Researcher: The target is the UPF0587 protein C1orf123 homolog from Schistocephalus solidus: MPVYDLEFSAKLENISEVVPFGADFRWYIQVKCTSCNEVHEDWVYLCEGDRVPLKGSRSSTNLKLKCKFCSRENSADIVSGSVSPYTDASSEKFSRIMRLDCRGLQPLAFSPRVGWRVTSSASSRVFDDVDLGQSDWTDYDDDGDQCVGVFDVTSRFVSSK

The starting minibinder is: QIDAAELARKKFIRKAIAIFRALKRELRRARKRGDRKRAEEVRRYLRALFRMLIRYQEAARKQ

Here is the predicted structure of the unmutated complex.
Amino acid sequence: MPVYDLEFSAKLENISEVVPFGADFRWYIQVKCTSCNEVHEDWVYLCEGDRVPLKGSRSSTNLKLKCKFCSRENSADIVSGSVSPYTDASSEKFSRIMRLDCRGLQPLAFSPRVGWRVTSSASSRVFDDVDLGQSDWTDYDDDGDQCVGVFDVTSRFVSSK
Amino acid sequence: QIDAAELARKKFIRKAIAIFRALKRELRRARKRGDRKRAEEVRRYLRALFRMLIRYQEAARKQ
């Protein structure tokens, strides 16, 4: 059962921390079926709080997908405790922010979208519901009298053991 | 005593913040109406303003 690290990189300007925030945060991914190698046409998402029963099992999963080409029932889970903030210590470098445990799926891409919490390094002011799915995000920290920004957002999945 | 350089700096920053906020509002409006050309134009202005403010504030701190 392969595990994948979601690695995230951004250029942080006067930002100490970027974190996915809230019980309803959605991890949008593009996946393919490893049985037939067909890419699922639509973006799909995982949410840590979503539990879907697995057929013929007492266990459940965050995401269940039936491949439209080969009919295999595939699944993916966010590894418990694997969600980590992206901090200024890692600015402009890849750092792992989440791990996926996949059955029959290979994650290909991540779409950051909305729901991020961003913290100013100048004042510890918090910005909620930040959209990182667009080009750049910038704002002004009135408490610290400083511009803040998140730039060059990029990500990748890397196989882990 | 507030010297003239510090007063000028505060006035510049206040004007820049007002412009910054107006541009963020316009960006939101342009995206809501699907005006991709306008949204990209406003994004470029925001990035330019950001770079200018960072340089200005860095220069002020080193004096």
């Amino acid at each position: 059962m392969p595990v994948y690290d979601l690695e995230f990189s951004a250029k942080l300007e006067n930002i100490s921390e970027v974190v996915p925030f809230g019980a309803d945060f959605r991890w949008y991914i593009q996946v393919k079926c490893t049985s037939c190698n067909e890419v699922h046409e639509d973006w799909v998402y995982l949410c840590e709080g979503d539990r879907v029963p697995l057929k013929g099992s007492r266990s459940s999963t965050n995401l269940k997908l039936k491949c439209k080409f080969c009919s295999r029932e595939n699944s993916a889970d966010i590894v418990s405790g694997s969600v980590s903030p992206y901090t200024d210590a890692s600015s402009e470098k890849f750092s792992r922010i989440m791990r996926l445990d996949c059955r029959g799926l290979q994650p290909l891409a991540f779409s950051p979208r909305v729901g991020w919490r961003v913290t100013s390094s100048a004042s510890s002011r918090v910005f909620d519901d930040v959209d990182l799915g667009q080009s750049d995000w910038t704002d002004y920290d009135d408490d610290g009298d400083q511009c803040v920004g998140v730039f060059d957002v990029t990500s990748r999945f890397v196989s882990s053991k | 005593q507030i010297d003239a350089a510090e007063l000028a700096r505060k006035k510049f920053i206040r004007k820049a913040i007002a412009i910054f906020r107006a541009l963020k509002r316009e960006l939101r409006r342009a995206r809501k109406r699907g005006d991709r050309k306008r949204a990209e134009e406003v994004r470029r202005y925001l990035r330019a303003l950001f770079r200018m403010l960072i340089r200005y504030q860095e220069a002020a701190r080193k004096q």

Modeller: All structures and outcomes here are model predictions, untested by experiment.

Researcher: The binder's R21, in helix 1, forms a salt bridge with target D142. What does R21K do?

Modeller: Predicted affinity increases. Lysine keeps the bridge and also lies against target Y140, which may explain the gain, although binder K24 loses its bridge to target D139. This candidate becomes the incumbent, the design to beat.

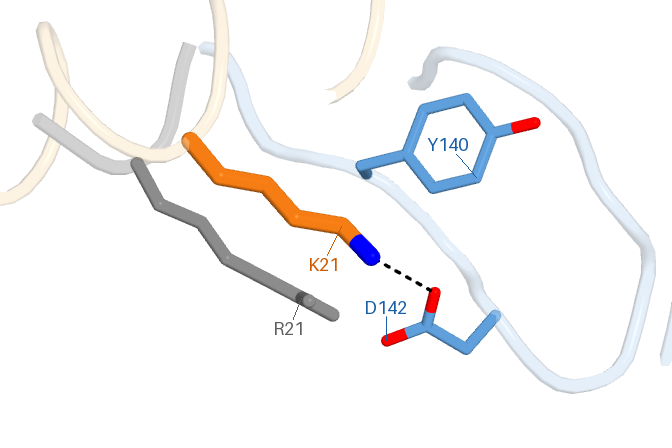
R21K beside target Y140 and D142, with the old side chain gray, the new one orange and target residues blue. The close-ups each come from a single predicted structure, whose polar contacts are dashed; only those that persist from model to model count as bonds in the text.

Researcher: Binder R31 touches target Q134, while R47, in helix 2, pairs with target D136 and touches F151. What about R31V with R47W?

Modeller: Predicted binding is much weaker. Valine makes no lasting contact, and tryptophan keeps only F151. Binder R43 also loses its bridge to D136. Leaving that acid without either partner is probably costly, but the substitutions cannot be judged separately.

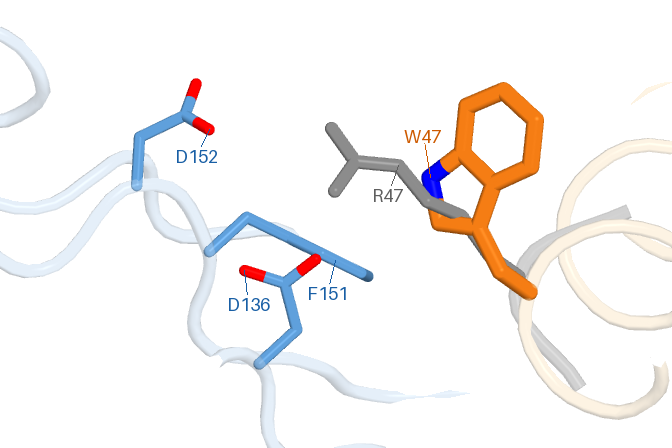
R47W with target D136, F151 and D152.

Researcher: How does R29E fare, at a helix 1 position with no steady target contact?

Modeller: Predicted affinity is essentially unchanged. Glutamate also stays clear of the target, which is presumably why reversing the charge matters little. R29 stays.

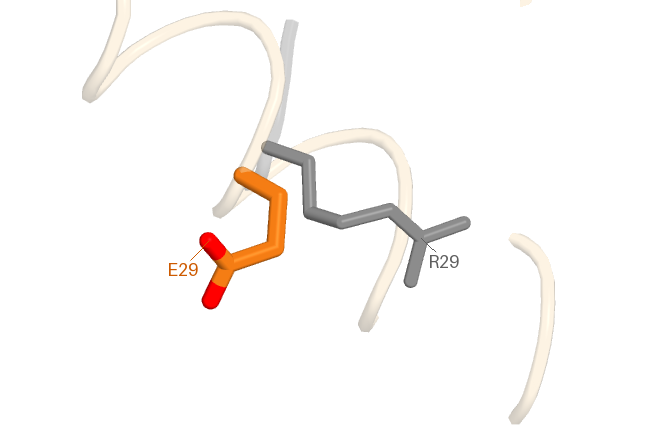
R29E, with no target residue close enough to draw.

Researcher: Binder I17 rests on target Y140. K24 touches target T138 and D139 and hydrogen-bonds to the T138 backbone. What follows from I17Q plus K24R?

Modeller: A large decrease in predicted affinity. Glutamine still meets Y140, but arginine touches target W137 instead, and binder F20 loses its hold on T138, D139 and Y140. Despite new salt bridges elsewhere, helix 1 appears to sit less well, and either substitution could be responsible.

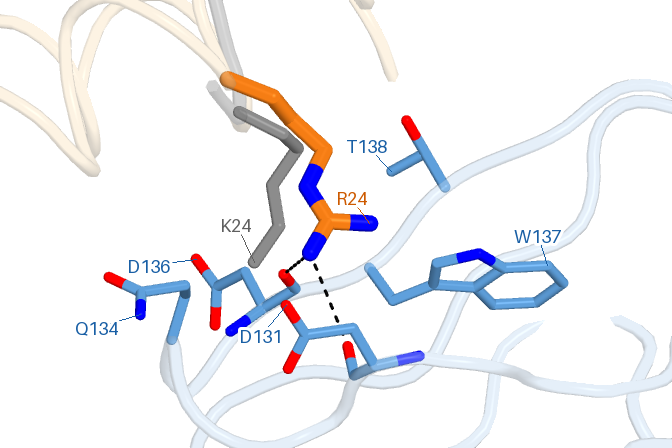
K24R near target D136, W137 and T138, with the old binder laid onto the new pose.

Researcher: And K24L alone, replacing that same lysine?

Modeller: Predicted binding is stronger. Leucine gives up the hydrogen bond but still touches T138 and D139. Binder F20 now reaches target C147, and binder L46 meets T138, though F50 no longer does. A compact nonpolar side chain may let the helices settle better against these strands. K24L joins R21K in the incumbent.

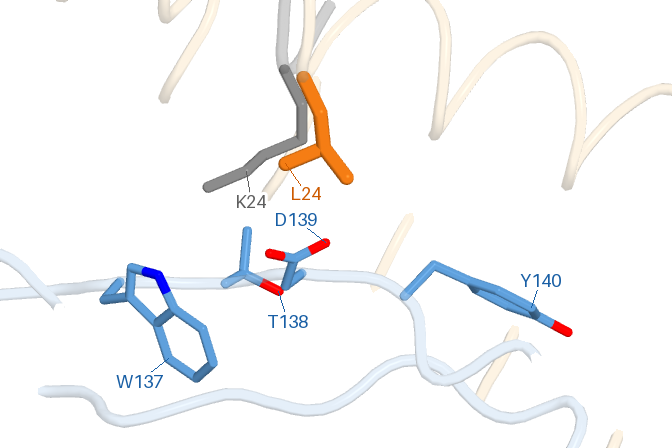
K24L with target W137, T138, D139 and Y140.

Researcher: In helix 2, binder F50 lies against target E13, C147, V148, G149 and F151. What happens with F50M?

Modeller: Predicted affinity decreases sharply. Methionine keeps all those contacts except G149, while binder I54 loses target C147. A flexible chain probably covers this patch less well than a flat ring.

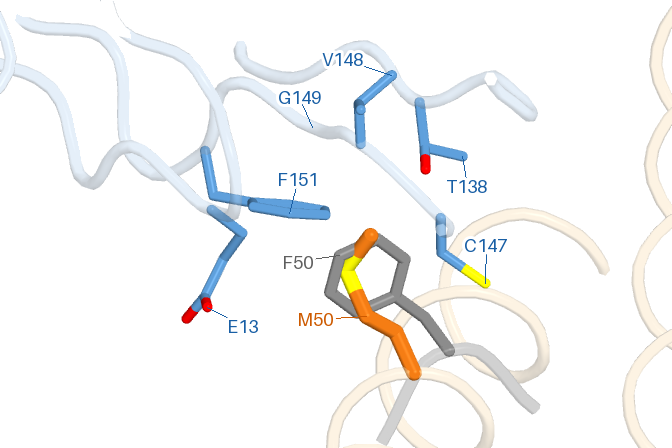
F50M with target E13, C147, V148, G149 and F151.

Researcher: What if that phenylalanine becomes arginine, F50R?

Modeller: Predicted binding is weaker, though the drop is smaller than with methionine. Arginine forms a salt bridge with E13 and touches C147 and F151, but loses V148 and G149. Binder R47 also loses its bridge to target D136. The new charge pair seems insufficient to replace the ring, so F50 stays.

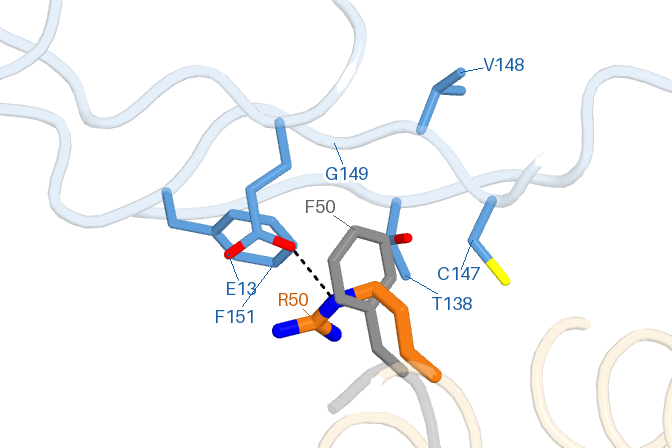
F50R with target E13, C147, V148, G149 and F151.

Researcher: Binder L46 touches target T138, one turn from F50 and its patch. How does L46Q with F50Y compare?

Modeller: Predicted affinity increases. Glutamine hydrogen-bonds to T138. Tyrosine hydrogen-bonds to target E13 while covering T138, C147, V148 and F151. Binder R14 gains a salt bridge to target D145, and binder Q57 bonds to target Q146 and the C147 backbone. Adding polar partners while keeping a ring plausibly helps, though neither substitution can take sole credit. Both enter the incumbent.

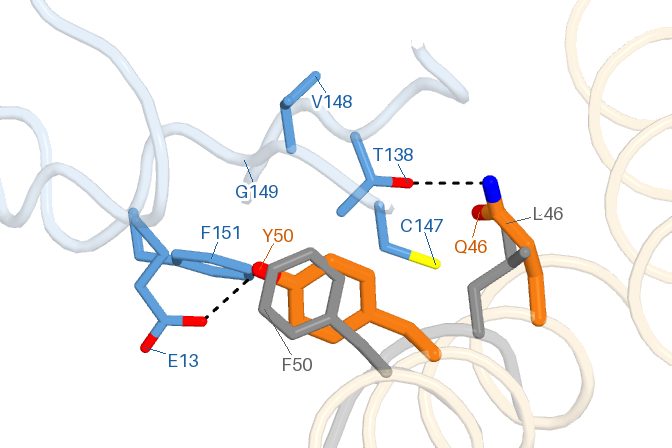
F50Y and L46Q with target E13, T138, C147, V148, G149 and F151.

Researcher: Binder L53, in helix 2, touches target C147. What about L53I?

Modeller: There is little change in predicted binding. Isoleucine keeps the contact, although neighbouring I54 loses its own. A similarly sized aliphatic residue seems adequate, and L53 is retained.

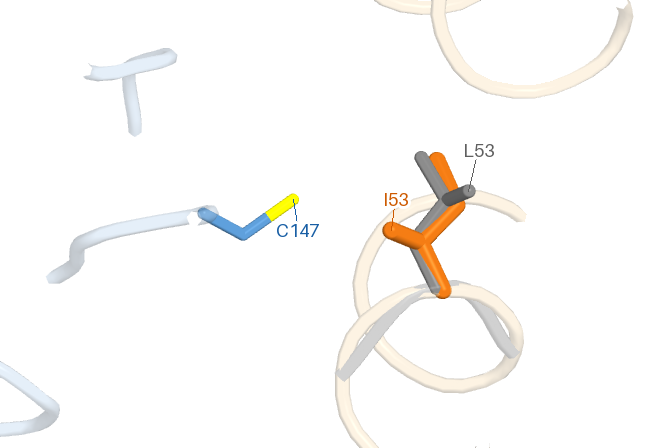
L53I beside target C147.

Researcher: Binder E40, in helix 2, has no lasting contact with the target. What does E40K do?

Modeller: Predicted affinity stays about level. Lysine finds no partner either, so extra positive charge seems to offer nothing here. The incumbent stands.

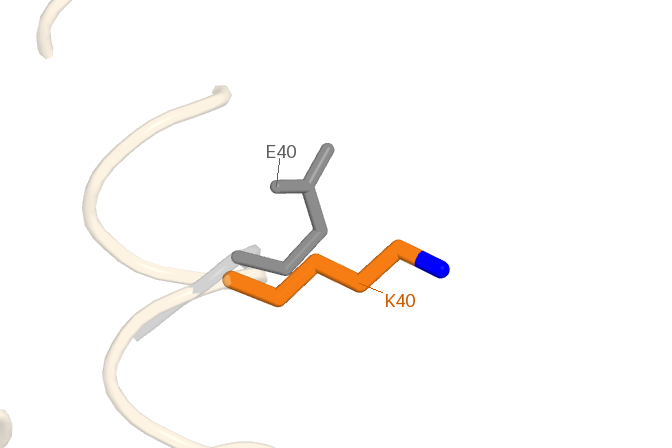
E40K, with no target residue near enough to draw.

Researcher: Binder Y50 bonds to target E13 and covers the patch around C147. How does Y50L fare?

Modeller: Predicted binding is far weaker. Leucine touches only target C147 and F151, the E13 bond is gone, and binder R14 loses its bridge to target D145. Being hydrophobic is apparently not enough at this position.

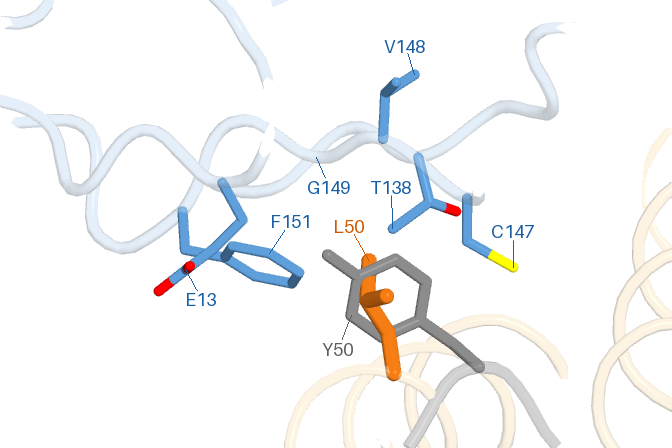
Y50L with target E13, T138, C147, V148 and F151.

Researcher: What about Y50M with L53V, replacing that tyrosine and the leucine touching C147?

Modeller: Predicted affinity decreases greatly. Methionine reaches target C147, V148, G149 and F151, but misses E13 and T138. Valine has no steady contact, and binder I54 loses C147. The earlier methionine result points to the missing ring, though valine may contribute.

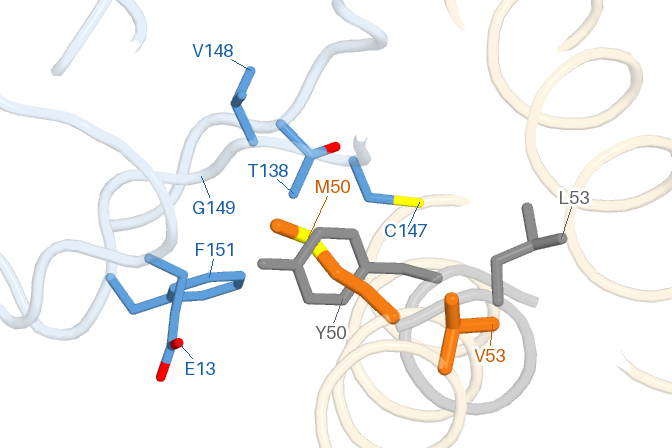
Y50M and L53V with target E13, T138, C147, V148 and F151.

Researcher: Suppose L53V, at that C147 contact, comes instead with A60L, where the binder's alanine has no steady contact?

Modeller: Predicted binding is about the same. With Y50 present, valine still touches C147, while L60 stays off the target. This supports position 50 as the main cause of the previous loss. Neither substitution is kept.

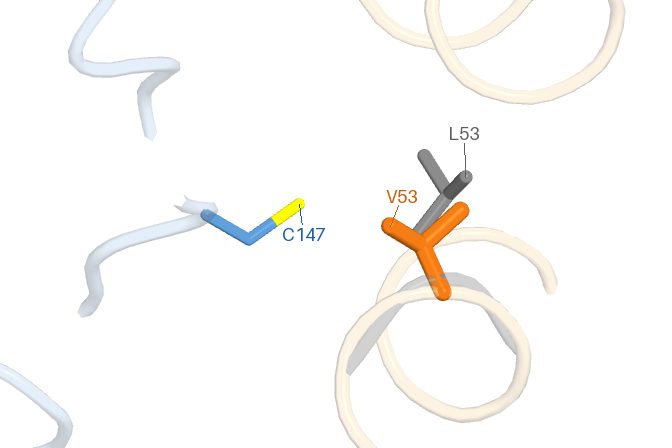
L53V beside target C147.

Researcher: Binder R31, in helix 1, touches target Q134. What does R31P do?

Modeller: Predicted binding is much weaker, and the binder can no longer be placed reliably on the target. Proline lacks the backbone NH needed for helical hydrogen bonding, so it may distort the helix, but no contacts can be trusted to confirm that.

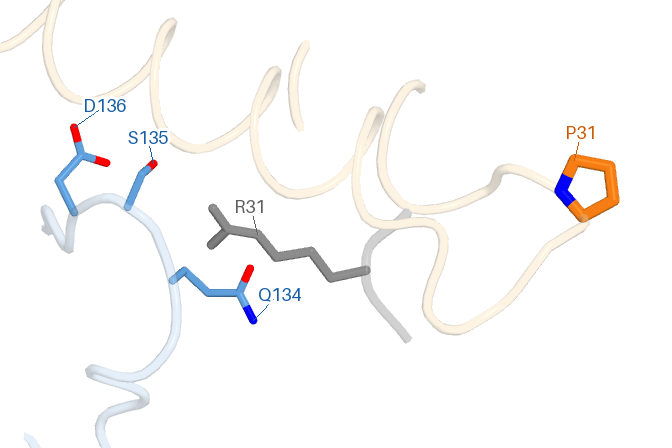
R31P near target Q134, S135 and D136, with the variant laid onto the earlier design's pose.

Researcher: Binder Q46 hydrogen-bonds to target T138. And Q46N?

Modeller: Predicted affinity holds roughly steady. Asparagine makes the bond too, suggesting that either amide can reach. The incumbent keeps Q46.

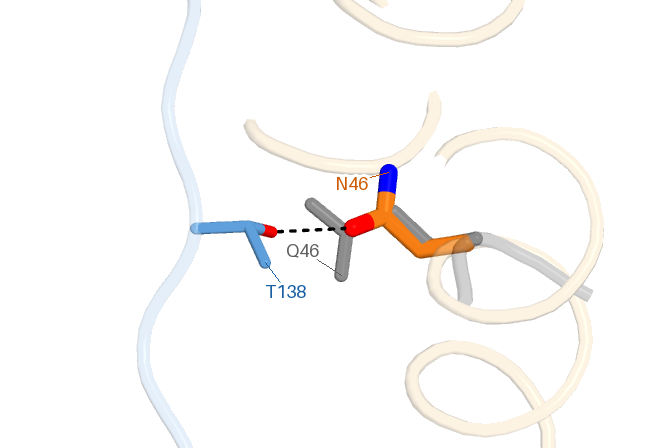
Q46N beside target T138.

Researcher: What happens when the binder's leucine against target C147 becomes aromatic, L53F?

Modeller: Predicted affinity decreases. Phenylalanine still touches C147, but binder I54 no longer does. Binder R14 loses its bridge to target D145, and Q57 its bond to target Q146. The extra bulk may nudge neighbouring residues away.

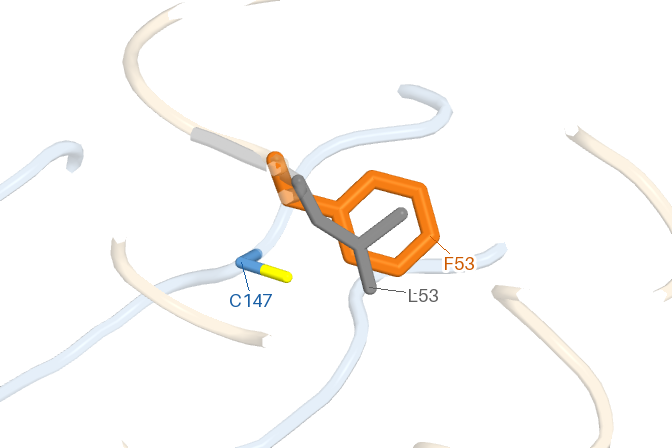
L53F beside target C147.

Researcher: Binder R43 pairs with target D136, and Y50 bonds to E13 over the C147 patch. What about R43Q with Y50W?

Modeller: Predicted binding is far weaker. Glutamine reduces the salt bridge to a hydrogen bond. Tryptophan touches target E13, T138, C147 and F151, but loses V148 and the E13 bond. The lost charge, the larger ring or both could be responsible.

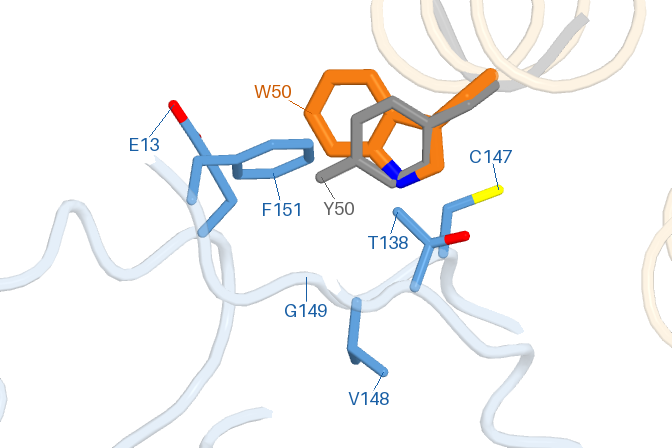
Y50W with target E13, T138, C147, V148 and F151.

Researcher: Which design is best overall?

Modeller: The one carrying R21K, K24L, L46Q and F50Y. Its predicted binding is much stronger than the starting design's, and its interface is modelled with confidence: QIDAAELARKKFIRKAIAIFKALLRELRRARKRGDRKRAEEVRRYQRALYRMLIRYQEAARKQ

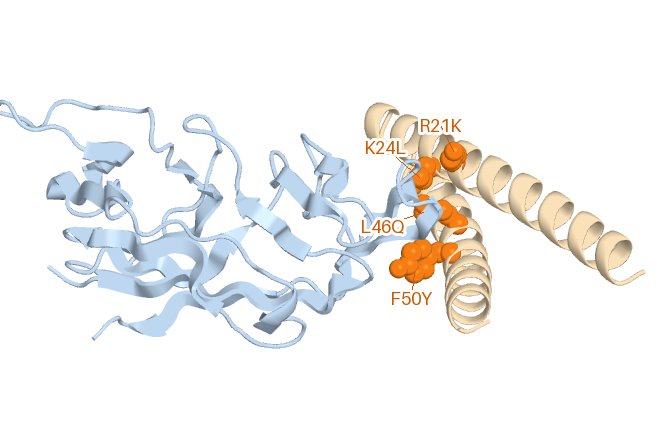
The final complex, with the target pale blue, the binder pale orange and side chains that differ from the start as orange spheres.

Researcher: What does this target want from a binder?

Modeller: The predictions favor a six-membered aromatic ring at binder position 50, with tyrosine also able to bond to target E13. Around it, they favor nonpolar side chains: I17 and F20 against target Y140, leucine at 24 against D139, and modest aliphatic residues at 53 and 54 against C147. An amide at 46 suits target T138, and Q57 bonds to target Q146 and the C147 backbone.

The target's acids are met by positive binder residues: R14 at D145, K21 at D142, R28 at D139, and R43 and R47 at D136, though most were never changed individually. Charge reversals at binder positions 29 and 40, away from the contacts, make little difference.

The predictions argue against methionine, leucine or arginine at 50, phenylalanine at 53 and proline at 31. Less certainly, since these came as paired substitutions, they discourage removing the arginines at D136, placing tryptophan at 50, or combining I17Q with K24R.